# Fitting an antibody to a gamma-butyrobetaine hydroxylase-like domain

A lysine projects from one strand of this binding site, offering a positive charge at the end of a long hydrocarbon arm. It belongs to the target, a gamma-butyrobetaine hydroxylase-like N-terminal domain-containing protein from Verrucomicrobiota.

Target sequence: MPPFPLPLSPQSVAVMGNELAISWNDGEEQYLPLSSLRIACPCATCAGEPDVMGQTSLIRKTLTPESFLLKSYEFVGGYALQFQWNDGHRTGIYSYSYLRDLQK

Starting antibody Fv: VH: QITLKESGPTLVKPTQTLTLTCTVSGFSLTDFNVHWIRQPPGKALEWLGVIYTLGSTDYNAAFMSRLTITKDNSKNQVVLTMNNMDPVDTATYYCAREHETSFATDYWGQGTLVTVSS VL: DIQMTQSPSSLSASVGDRVTITCKASQDIYKYVAWYQQKPGKAPKLLIYDASKRYTGVPDRFSGSGYGTDFTFTISSLQPEDIATYFCQQDLEYPLTFGQGTKLEIK

The predicted pose of the binder on its target:
């Protein structure tokens, strides 16, 4: 039986123009458009909350050009990134596996 | 030297519209978000709203029906307009620059006391 | 809205004392708290952001800590010029909300 793989983690993260560049510890490089990151925000406000009938009830902030400007990012607990957007939004926590599964 | 300064009337009658101008220096309104915050006498600070670098805004829901924030980047001015003033709106009004890496505010104007009274 | 509750509401201490002020958020705000100093008749000054980071030029006797809902602001050795009201603010989400303040006096 092969050993369990090492936990996925970034070796480096950088903002390059309009993209987030991630070098992963398995040697993969990923380039994610900042606009795609904002649209994919996994927080309850952005993703919506299902009602009792399974339908998503959306109470969303209207996105503006500000919503796609990245103010800063931070590492959370060794498992995720948290982004701070220039429209005041900072509640999205993107796990490394979630980021990796976002296709560029 | 980074500064912000509020200017406008200090006495307003009930139902009138308040207009305050925040004049900034030492930074560009294209680079920093600017907030309006007020402090009623002896009470906690109340956040009113923010205008972003590209000109969109967010308002405190408690005030959004009568509150408008605009700016003119070339004049270094941010303008607060608040309709239908009431005596409970008596407060010191501040404009403040958003901190570069948080949503706290690092530079504040000196504030202007606005009294709403007959 | 996220409520920020400070304690104590007032505090009296001597020069050189260690002063501690606490702030409790009504929900998890992670590290997203700031601390301000406001002297009478003056605008607030930012001291601490992201719970523990000192703003530029702030003396190192001022510090902050906490995560989640419970936050602490400390002055390690009180100076005469530290007479002020201190308050916390959450900056996780709008509306930004402030604690009611702690008035600090020197004996």
């Amino acid at each position: 039986m092969p050993p369990f793989p090492l936990p996925l983690s970034p070796q480096s993260v950088a903002v390059m123009g309009n993209e987030l560049a991630i070098s992963w510890n398995d040697g993969e490089e990923q380039y994610l458009p900042l606009s795609s990151l904002r649209i994919a925000c996994p927080c309850a406000t952005c993703a919506g909350e299902p009602d009792v009938m399974g339908q998503t009830s959306l109470i969303r902030k209207t996105l503006t050009p500000e919503s796609f400007l990245l103010k800063s990012y931070e590492f959370v607990g060794g498992y995720a990134l948290q982004f701070q957007w220039n429209d005041g939004h900072r509640t999205g926590i993107y796990s490394y596996s979630y980021l990796r599964d976002l296709q560029k | 030297q980074i500064t912000l300064k509020e200017s406008g009337p200090t006495l307003v009658k009930p139902t009138q519209t308040l207009t305050l101008t925040c004049t900034v220096s030492g930074f560009s309104l294209t680079d920093f978000n600017v907030h309006w915050i007020r402090q009623p006498p002896g009470k906690a600070l109340e956040w009113l709203g923010v205008i972003y670098t590209l000109g969109s805004t967010d308002y405190n829901a408690a005030f959004m029906s009568r509150l408008t924030i605009t700016k003119d980047n070339s004049k270094n001015q941010v303008v607060l307009t608040m309709n239908n003033m009431d005596p409970v709106d008596t407060a010191t009004y501040y404009c403040a620059r958003e901190h570069e890496t948080s949503f706290a505010t690092d530079y504040w104007g000196q504030g202007t006391l606005v009294t709403v009274s007959s | 809205d996220i409520q920020m509750t400070q304690s104590p509401s007032s505090l009296s201490a001597s020069v050189g004392d260690r002063v501690t002020i606490t702030c409790k958020a009504s929900q998890d705000i992670y590290k997203y708290v700031a601390w301000y100093q406001q002297k009478p008749g003056k605008a607030p000054k930012l001291l601490i952001y992201d719970a523990s980071k000192r703003y530029t030029g702030v003396p190192d006797r001022f510090s902050g800590s906490g995560y989640g809902t419970d936050f602490t602001f400390t002055i390690s050795s009180l100076q005469p010029e530290d007479i002020a009201t201190y308050f916390c603010q959450q900056d996780l989400e709008y509306p930004l909300t402030f604690g009611q303040g702690t008035k600090l006096e020197i004996k």

All structures and binding effects here come from a computer model, not from measurement. Antibody residues are marked HC (heavy chain) or LC (light chain), unmarked residues are the target's, and numbering is sequential along each chain. Each variant is built on and compared with the reference, the best design so far, beginning with the starting Fv.

## HC CDR2 and the surrounding loops

What does HC T53F + S56N + D58W + S102T do?

Prediction: It greatly weakens modelled binding, so the reference stays. In the reference, HC T53 hydrogen-bonds to E66 and N86, HC S56 bonds to E66, and HC D58 pairs with K61. The variant cannot be placed reliably. Bulky aromatics may disrupt this polar patch, but no mutation is isolated.

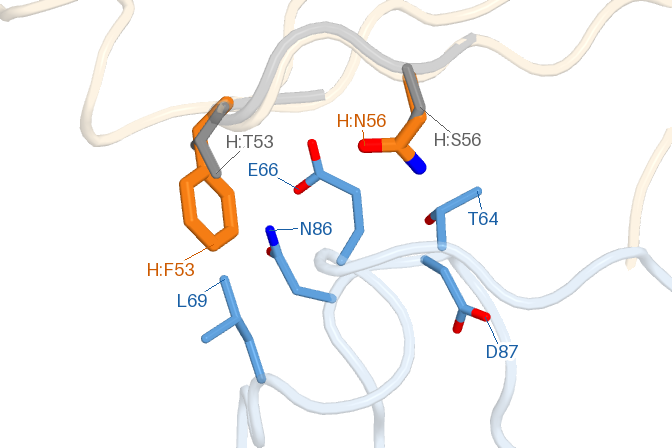
HC S56N + T53F overlaid on the reference pose near T64, E66 and N86, with old side chains gray, new ones orange and target residues blue. In every panel, a dashed line is a polar contact in that particular model; the text goes by what most predictions agree on, which may be fewer bonds.

How does LC D91S fare?

Prediction: Binding is expected to stay about the same, and the mutation is not adopted. Serine gives up the salt bridge to R90 but keeps the backbone hydrogen bond, suggesting that this charge pair adds little.

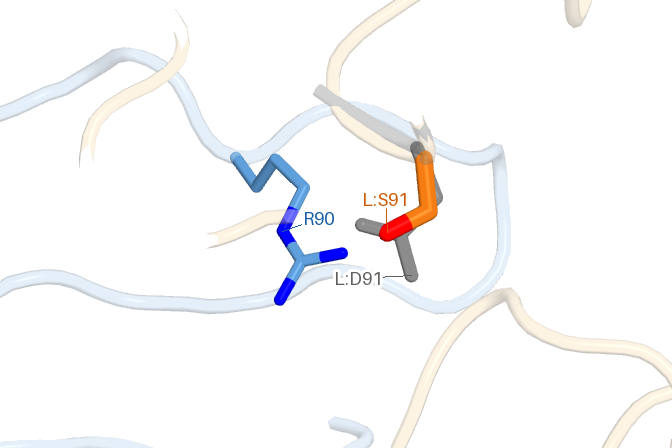
LC D91S beside R90.

What follows from HC Y52W?

Prediction: Tryptophan is predicted to strengthen binding and joins the reference. It still lies against E66 and D87, but lacks tyrosine's packing with N86 and hydrogen bond to the D87 backbone. LC Y32 also stops packing against Q82. The larger ring may cover the surface better, though the contacts do not explain the gain.

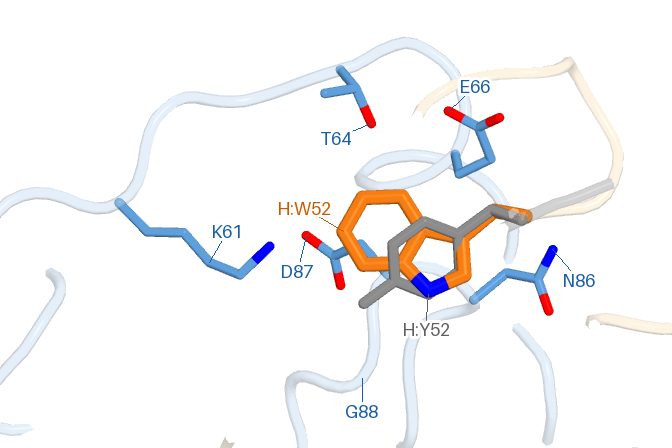
HC Y52W near E66, N86 and D87.

## Around N86

What is the effect of HC N33T + H99G?

Prediction: The pair strengthens computed binding and is carried forward. Threonine only grazes N86, to which asparagine hydrogen-bonds, while glycine preserves the backbone bond to K71. With no contact gained, one possibility is that removing histidine lets HC CDR3 settle more comfortably.

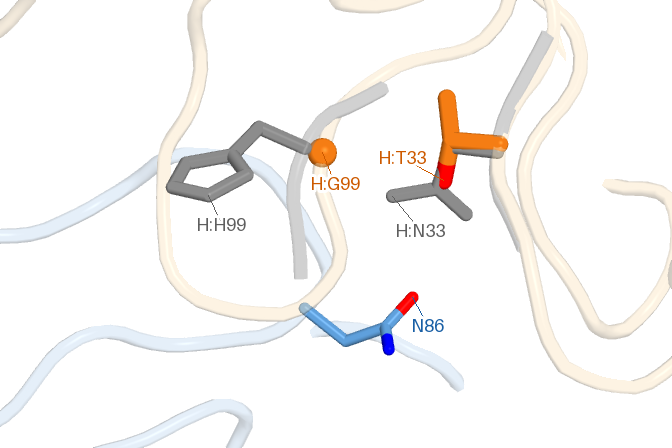
HC H99G + N33T with N86.

How does HC T33N + T53S + T105D + LC Y94H compare?

Prediction: Binding is predicted to strengthen, making this the reference. The restored HC N33 hydrogen-bonds to N86, and HC S53 keeps threonine's bond to that residue. Neither HC D105 nor LC H94 contacts the target consistently. Elsewhere, LC Y30 gains packing with T91, and HC S56 trades a hydrogen bond to E66 for packing. The renewed N86 bond may help, but its share is unknown.

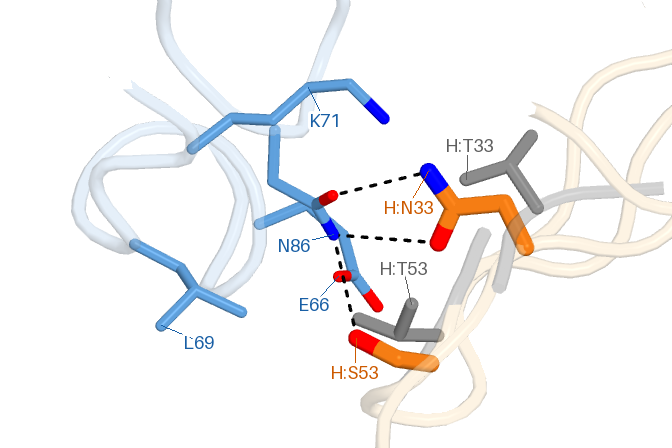
HC T53S + T33N near E66, L69, K71 and N86.

What happens with HC N33Y + W52Y?

Prediction: Expected binding weakens sharply, and the pair is dropped. The reference holds N86 between HC N33, bonded to its side chain, and HC W52, now bonded to its backbone. No dependable bound arrangement emerges for the variant. Since the starting design accommodates HC Y52, crowding by HC Y33 is a plausible cause.

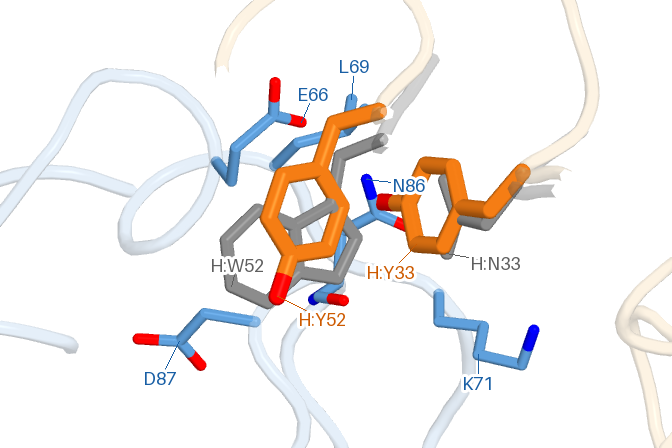
HC W52Y + N33Y overlaid on the reference pose near E66, N86 and D87.

## The Q82, Q84 and R90 surface

Where does HC E100D + LC Y32R lead?

Prediction: It is predicted to weaken binding greatly and is set aside. Either acid at HC 100 only brushes K71. LC Y32, however, hydrogen-bonds to Q82 and rests against R90. Arginine loses that bond and brings a positive charge close to R90, so repulsion probably contributes.

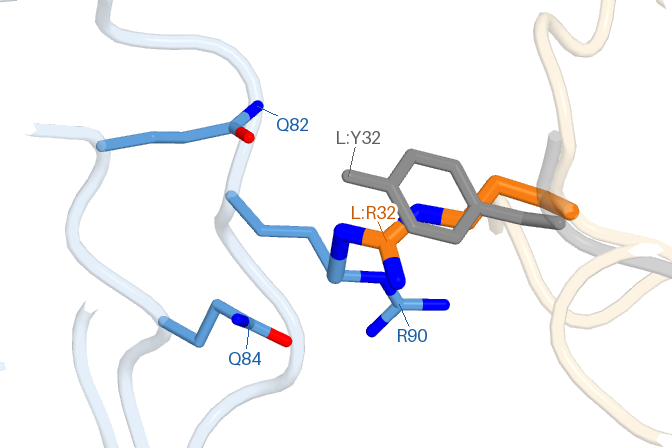
LC Y32R beside Q82, Q84 and R90.

What comes of HC N33D + G99L + F103Y + LC Y32W?

Prediction: Modelled binding is far weaker, leaving the reference unchanged. HC Y103 adds hydrogen bonds to the W85 and H89 backbones, and LC W32 spreads across E74, Q82, Q84 and R90. Yet N86 loses its bonds from HC 33 and HC S53, along with packing from HC W52. The added contacts apparently cannot offset those losses or possible strain from HC L99.

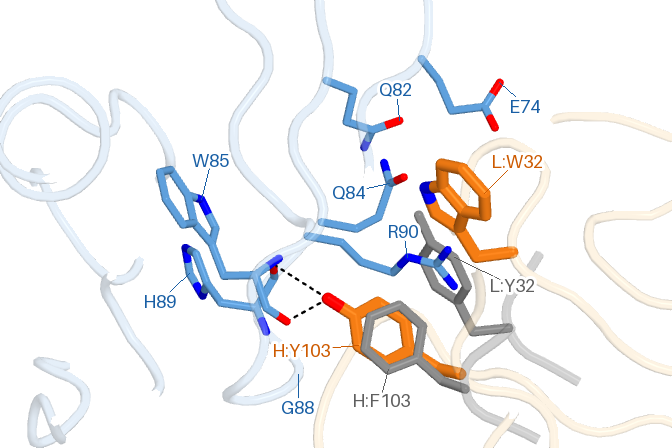
HC F103Y + LC Y32W among E74, Q82, Q84, W85, H89 and R90.

How does HC S53R + LC Y32D + D91G + L92Y affect binding?

Prediction: A large weakening is computed, so none is kept. LC D32 forms a salt bridge with R90 but forfeits the Q82 bond, while LC G91 nearly lets go of R90. LC Y92 gains packing with T91. HC R53 leans on N86 without serine's hydrogen bond, and HC F103 loses its packing with K71 and Q84. A new charge pair seems poor compensation for such widespread disruption.

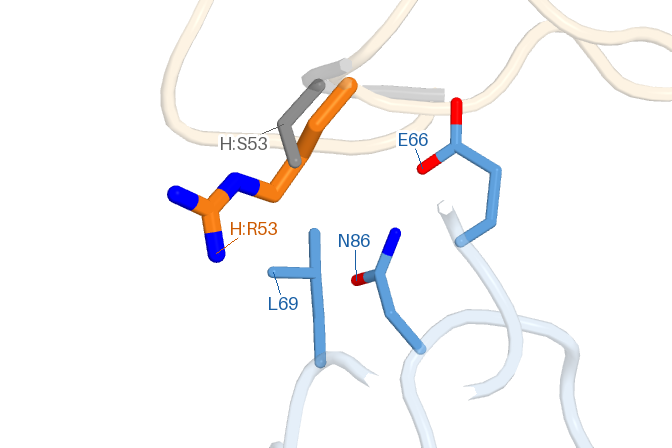
HC S53R near E66, L69 and N86.

What about HC S53Y + S102F + F103Y + LC Y32M?

Prediction: The set is expected to weaken binding severely and is discarded. HC Y53 lies against L69 and N86 but loses the N86 hydrogen bond. Likewise, LC M32 retains R90 packing without the Q82 bond. HC F102 keeps its backbone bond to K71, and HC Y103 adds a bond to the W85 backbone. The target's amides may need well-placed polar partners more than extra bulk.

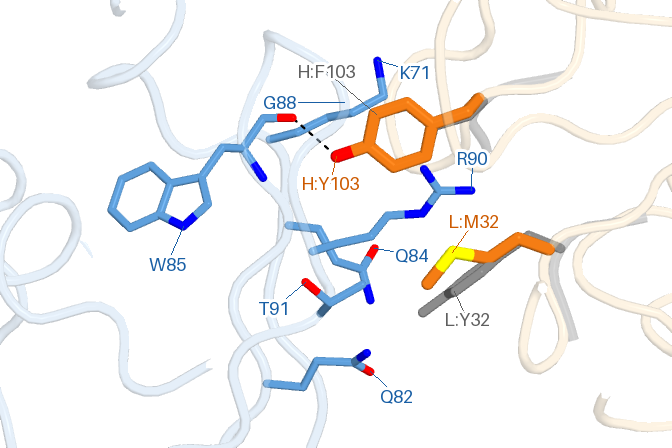
HC F103Y + LC Y32M near K71, Q82, W85 and R90.

## HC CDR3, K71 and their neighbors

What does HC G99Y do on its own?

Prediction: Tyrosine is predicted to weaken binding, so glycine stays. The backbone bond to K71 persists, the ring gains no target contact, and LC Y30 loses its packing with T91. Glycine's small size or flexibility may suit this loop, which also fits the results with histidine and leucine.

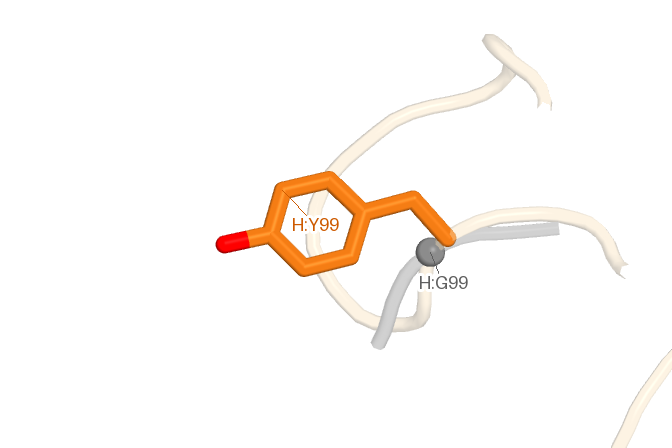
HC G99Y, with no target residue close enough to be drawn.

How does HC G99I + S102P + LC Y32Q + L92Y perform?

Prediction: Computed binding weakens greatly, and the reference holds. Both HC positions keep their backbone bonds to K71. LC Q32 loses the Q82 bond, LC D91 loses its backbone bond to R90, and LC Y92 packs against T91 as LC Y30 ceases to. Isoleucine and proline may also restrict the loop's shape unfavorably.

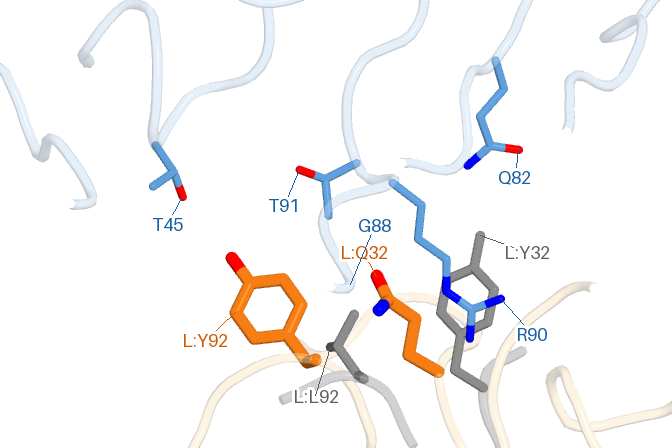
LC Y32Q + L92Y near Q82, R90 and T91.

What results from HC N33R + E98D + F103V + LC K53R?

Prediction: Binding is predicted to be much weaker, and the set is rejected. The reference residues supply the N86 bond, the K71 salt bridge, broad aromatic packing and an E74 salt bridge, respectively. The variant's placement is too uncertain to assign contacts. Aspartate and valine may fall short of their partners, while HC R33 may crowd N86.

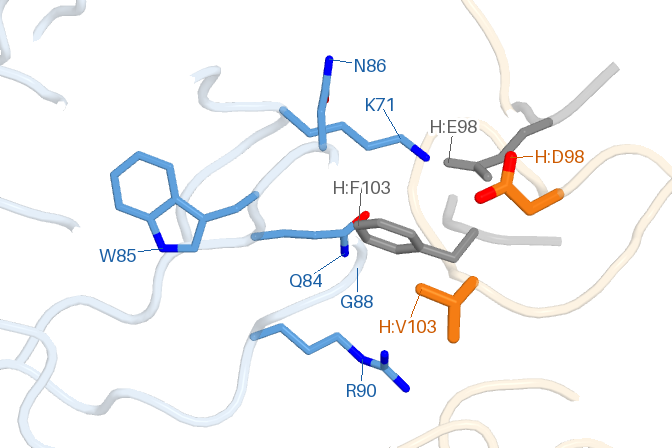
HC F103V + E98D near K71, Q84, G88 and R90.

What if two acids become amides, in HC E98Q + LC D50N?

Prediction: This weakens modelled binding, so both acids remain. LC N50 removes a negative charge near E74, but HC Q98 loses the salt bridge to K71. The backbone bonds from HC G99 and HC S102 to K71 also disappear, as does LC K53's pairing with E74. HC E98 may help position the lysine within the loop, though it is not tested alone.

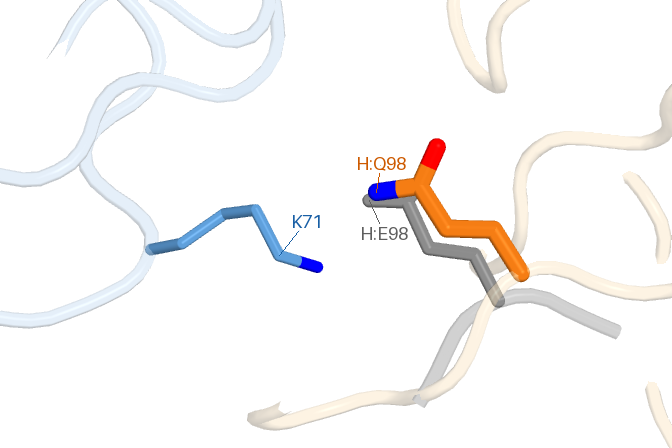
HC E98Q beside K71.

## The aromatic contacts

What is the outcome of HC F103S + LC Y32H + D50N + D91S?

Prediction: Expected binding weakens steeply, and nothing is carried forward. In the reference, HC F103 nestles among K71, Q84, G88 and R90, with LC Y32 also against R90. The variant has no trustworthy pose. LC D91S alone is about neutral on the starting design, so suspicion falls on the others, particularly the removal of the phenylalanine ring.

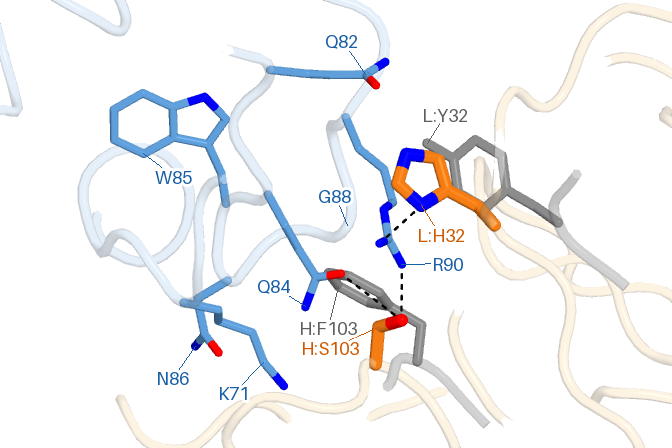
HC F103S + LC Y32H near K71, Q82, Q84 and R90.

How does HC W52Y + E100G + LC Y32F + L92E turn out?

Prediction: It is predicted to weaken binding and is not retained. HC Y52 keeps tryptophan's packing partners but not its bond to the N86 backbone. LC F32 lacks the hydroxyl that bonds to Q82, while HC G100 and LC E92 hardly reach the target. K71 gains a backbone bond from HC D31 but loses its ties to HC E98, HC G99 and HC S102, perhaps because the extra glycine reshapes the loop.

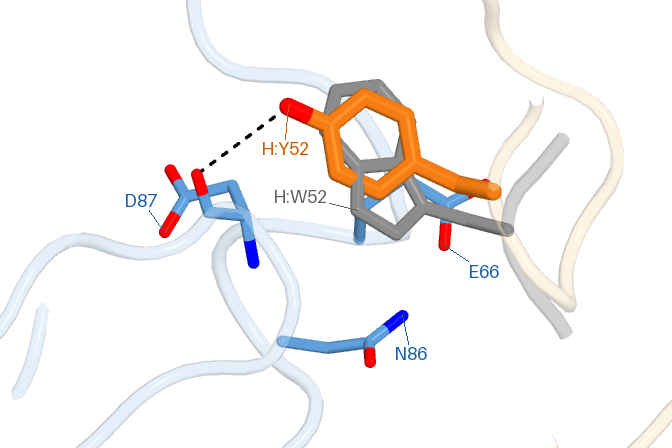
HC W52Y near E66, N86 and D87.

## The whole interface

The best design carries HC Y52W + T53S + H99G + T105D + LC Y94H and is predicted to bind far more strongly than the start, with a confidently modelled interface.

Final sequence: VH: QITLKESGPTLVKPTQTLTLTCTVSGFSLTDFNVHWIRQPPGKALEWLGVIWSLGSTDYNAAFMSRLTITKDNSKNQVVLTMNNMDPVDTATYYCAREGETSFADDYWGQGTLVTVSS VL: DIQMTQSPSSLSASVGDRVTITCKASQDIYKYVAWYQQKPGKAPKLLIYDASKRYTGVPDRFSGSGYGTDFTFTISSLQPEDIATYFCQQDLEHPLTFGQGTKLEIK

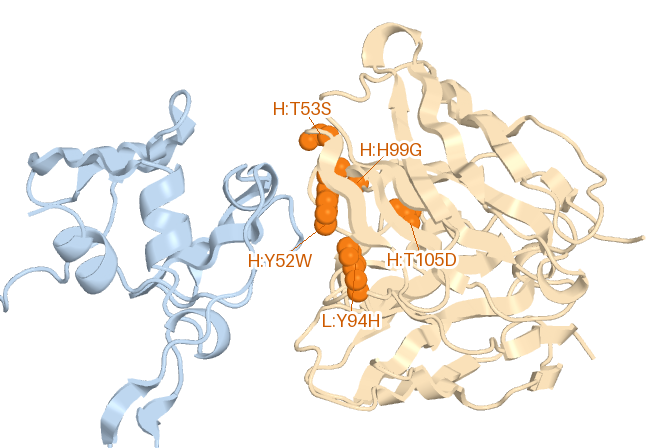
The final complex, with the target pale blue, the binder pale orange and side chains that differ from the start as orange spheres.

Around E66 and N86, the predictions favor tryptophan at HC 52, the only gain traced to a single mutation, beside small hydrogen-bonding residues at HC 33, 53 and 56. Around K71, they favor glutamate at HC 98, glycine at HC 99 and phenylalanine at HC 103, with the loop's backbone bonding to the lysine. Tyrosine at LC 32 serves both Q82 and R90, and LC K31 and LC K53 complement E74. The charge at LC 91 appears dispensable.

The predictions disfavor bulk at HC 33, 53 and 99, a small side chain at HC 103, and positive charge beside R90, although most of this is inferred from combined mutations. Overall, they favor preserving the polar networks around N86, K71 and Q82 over adding contacts at their expense.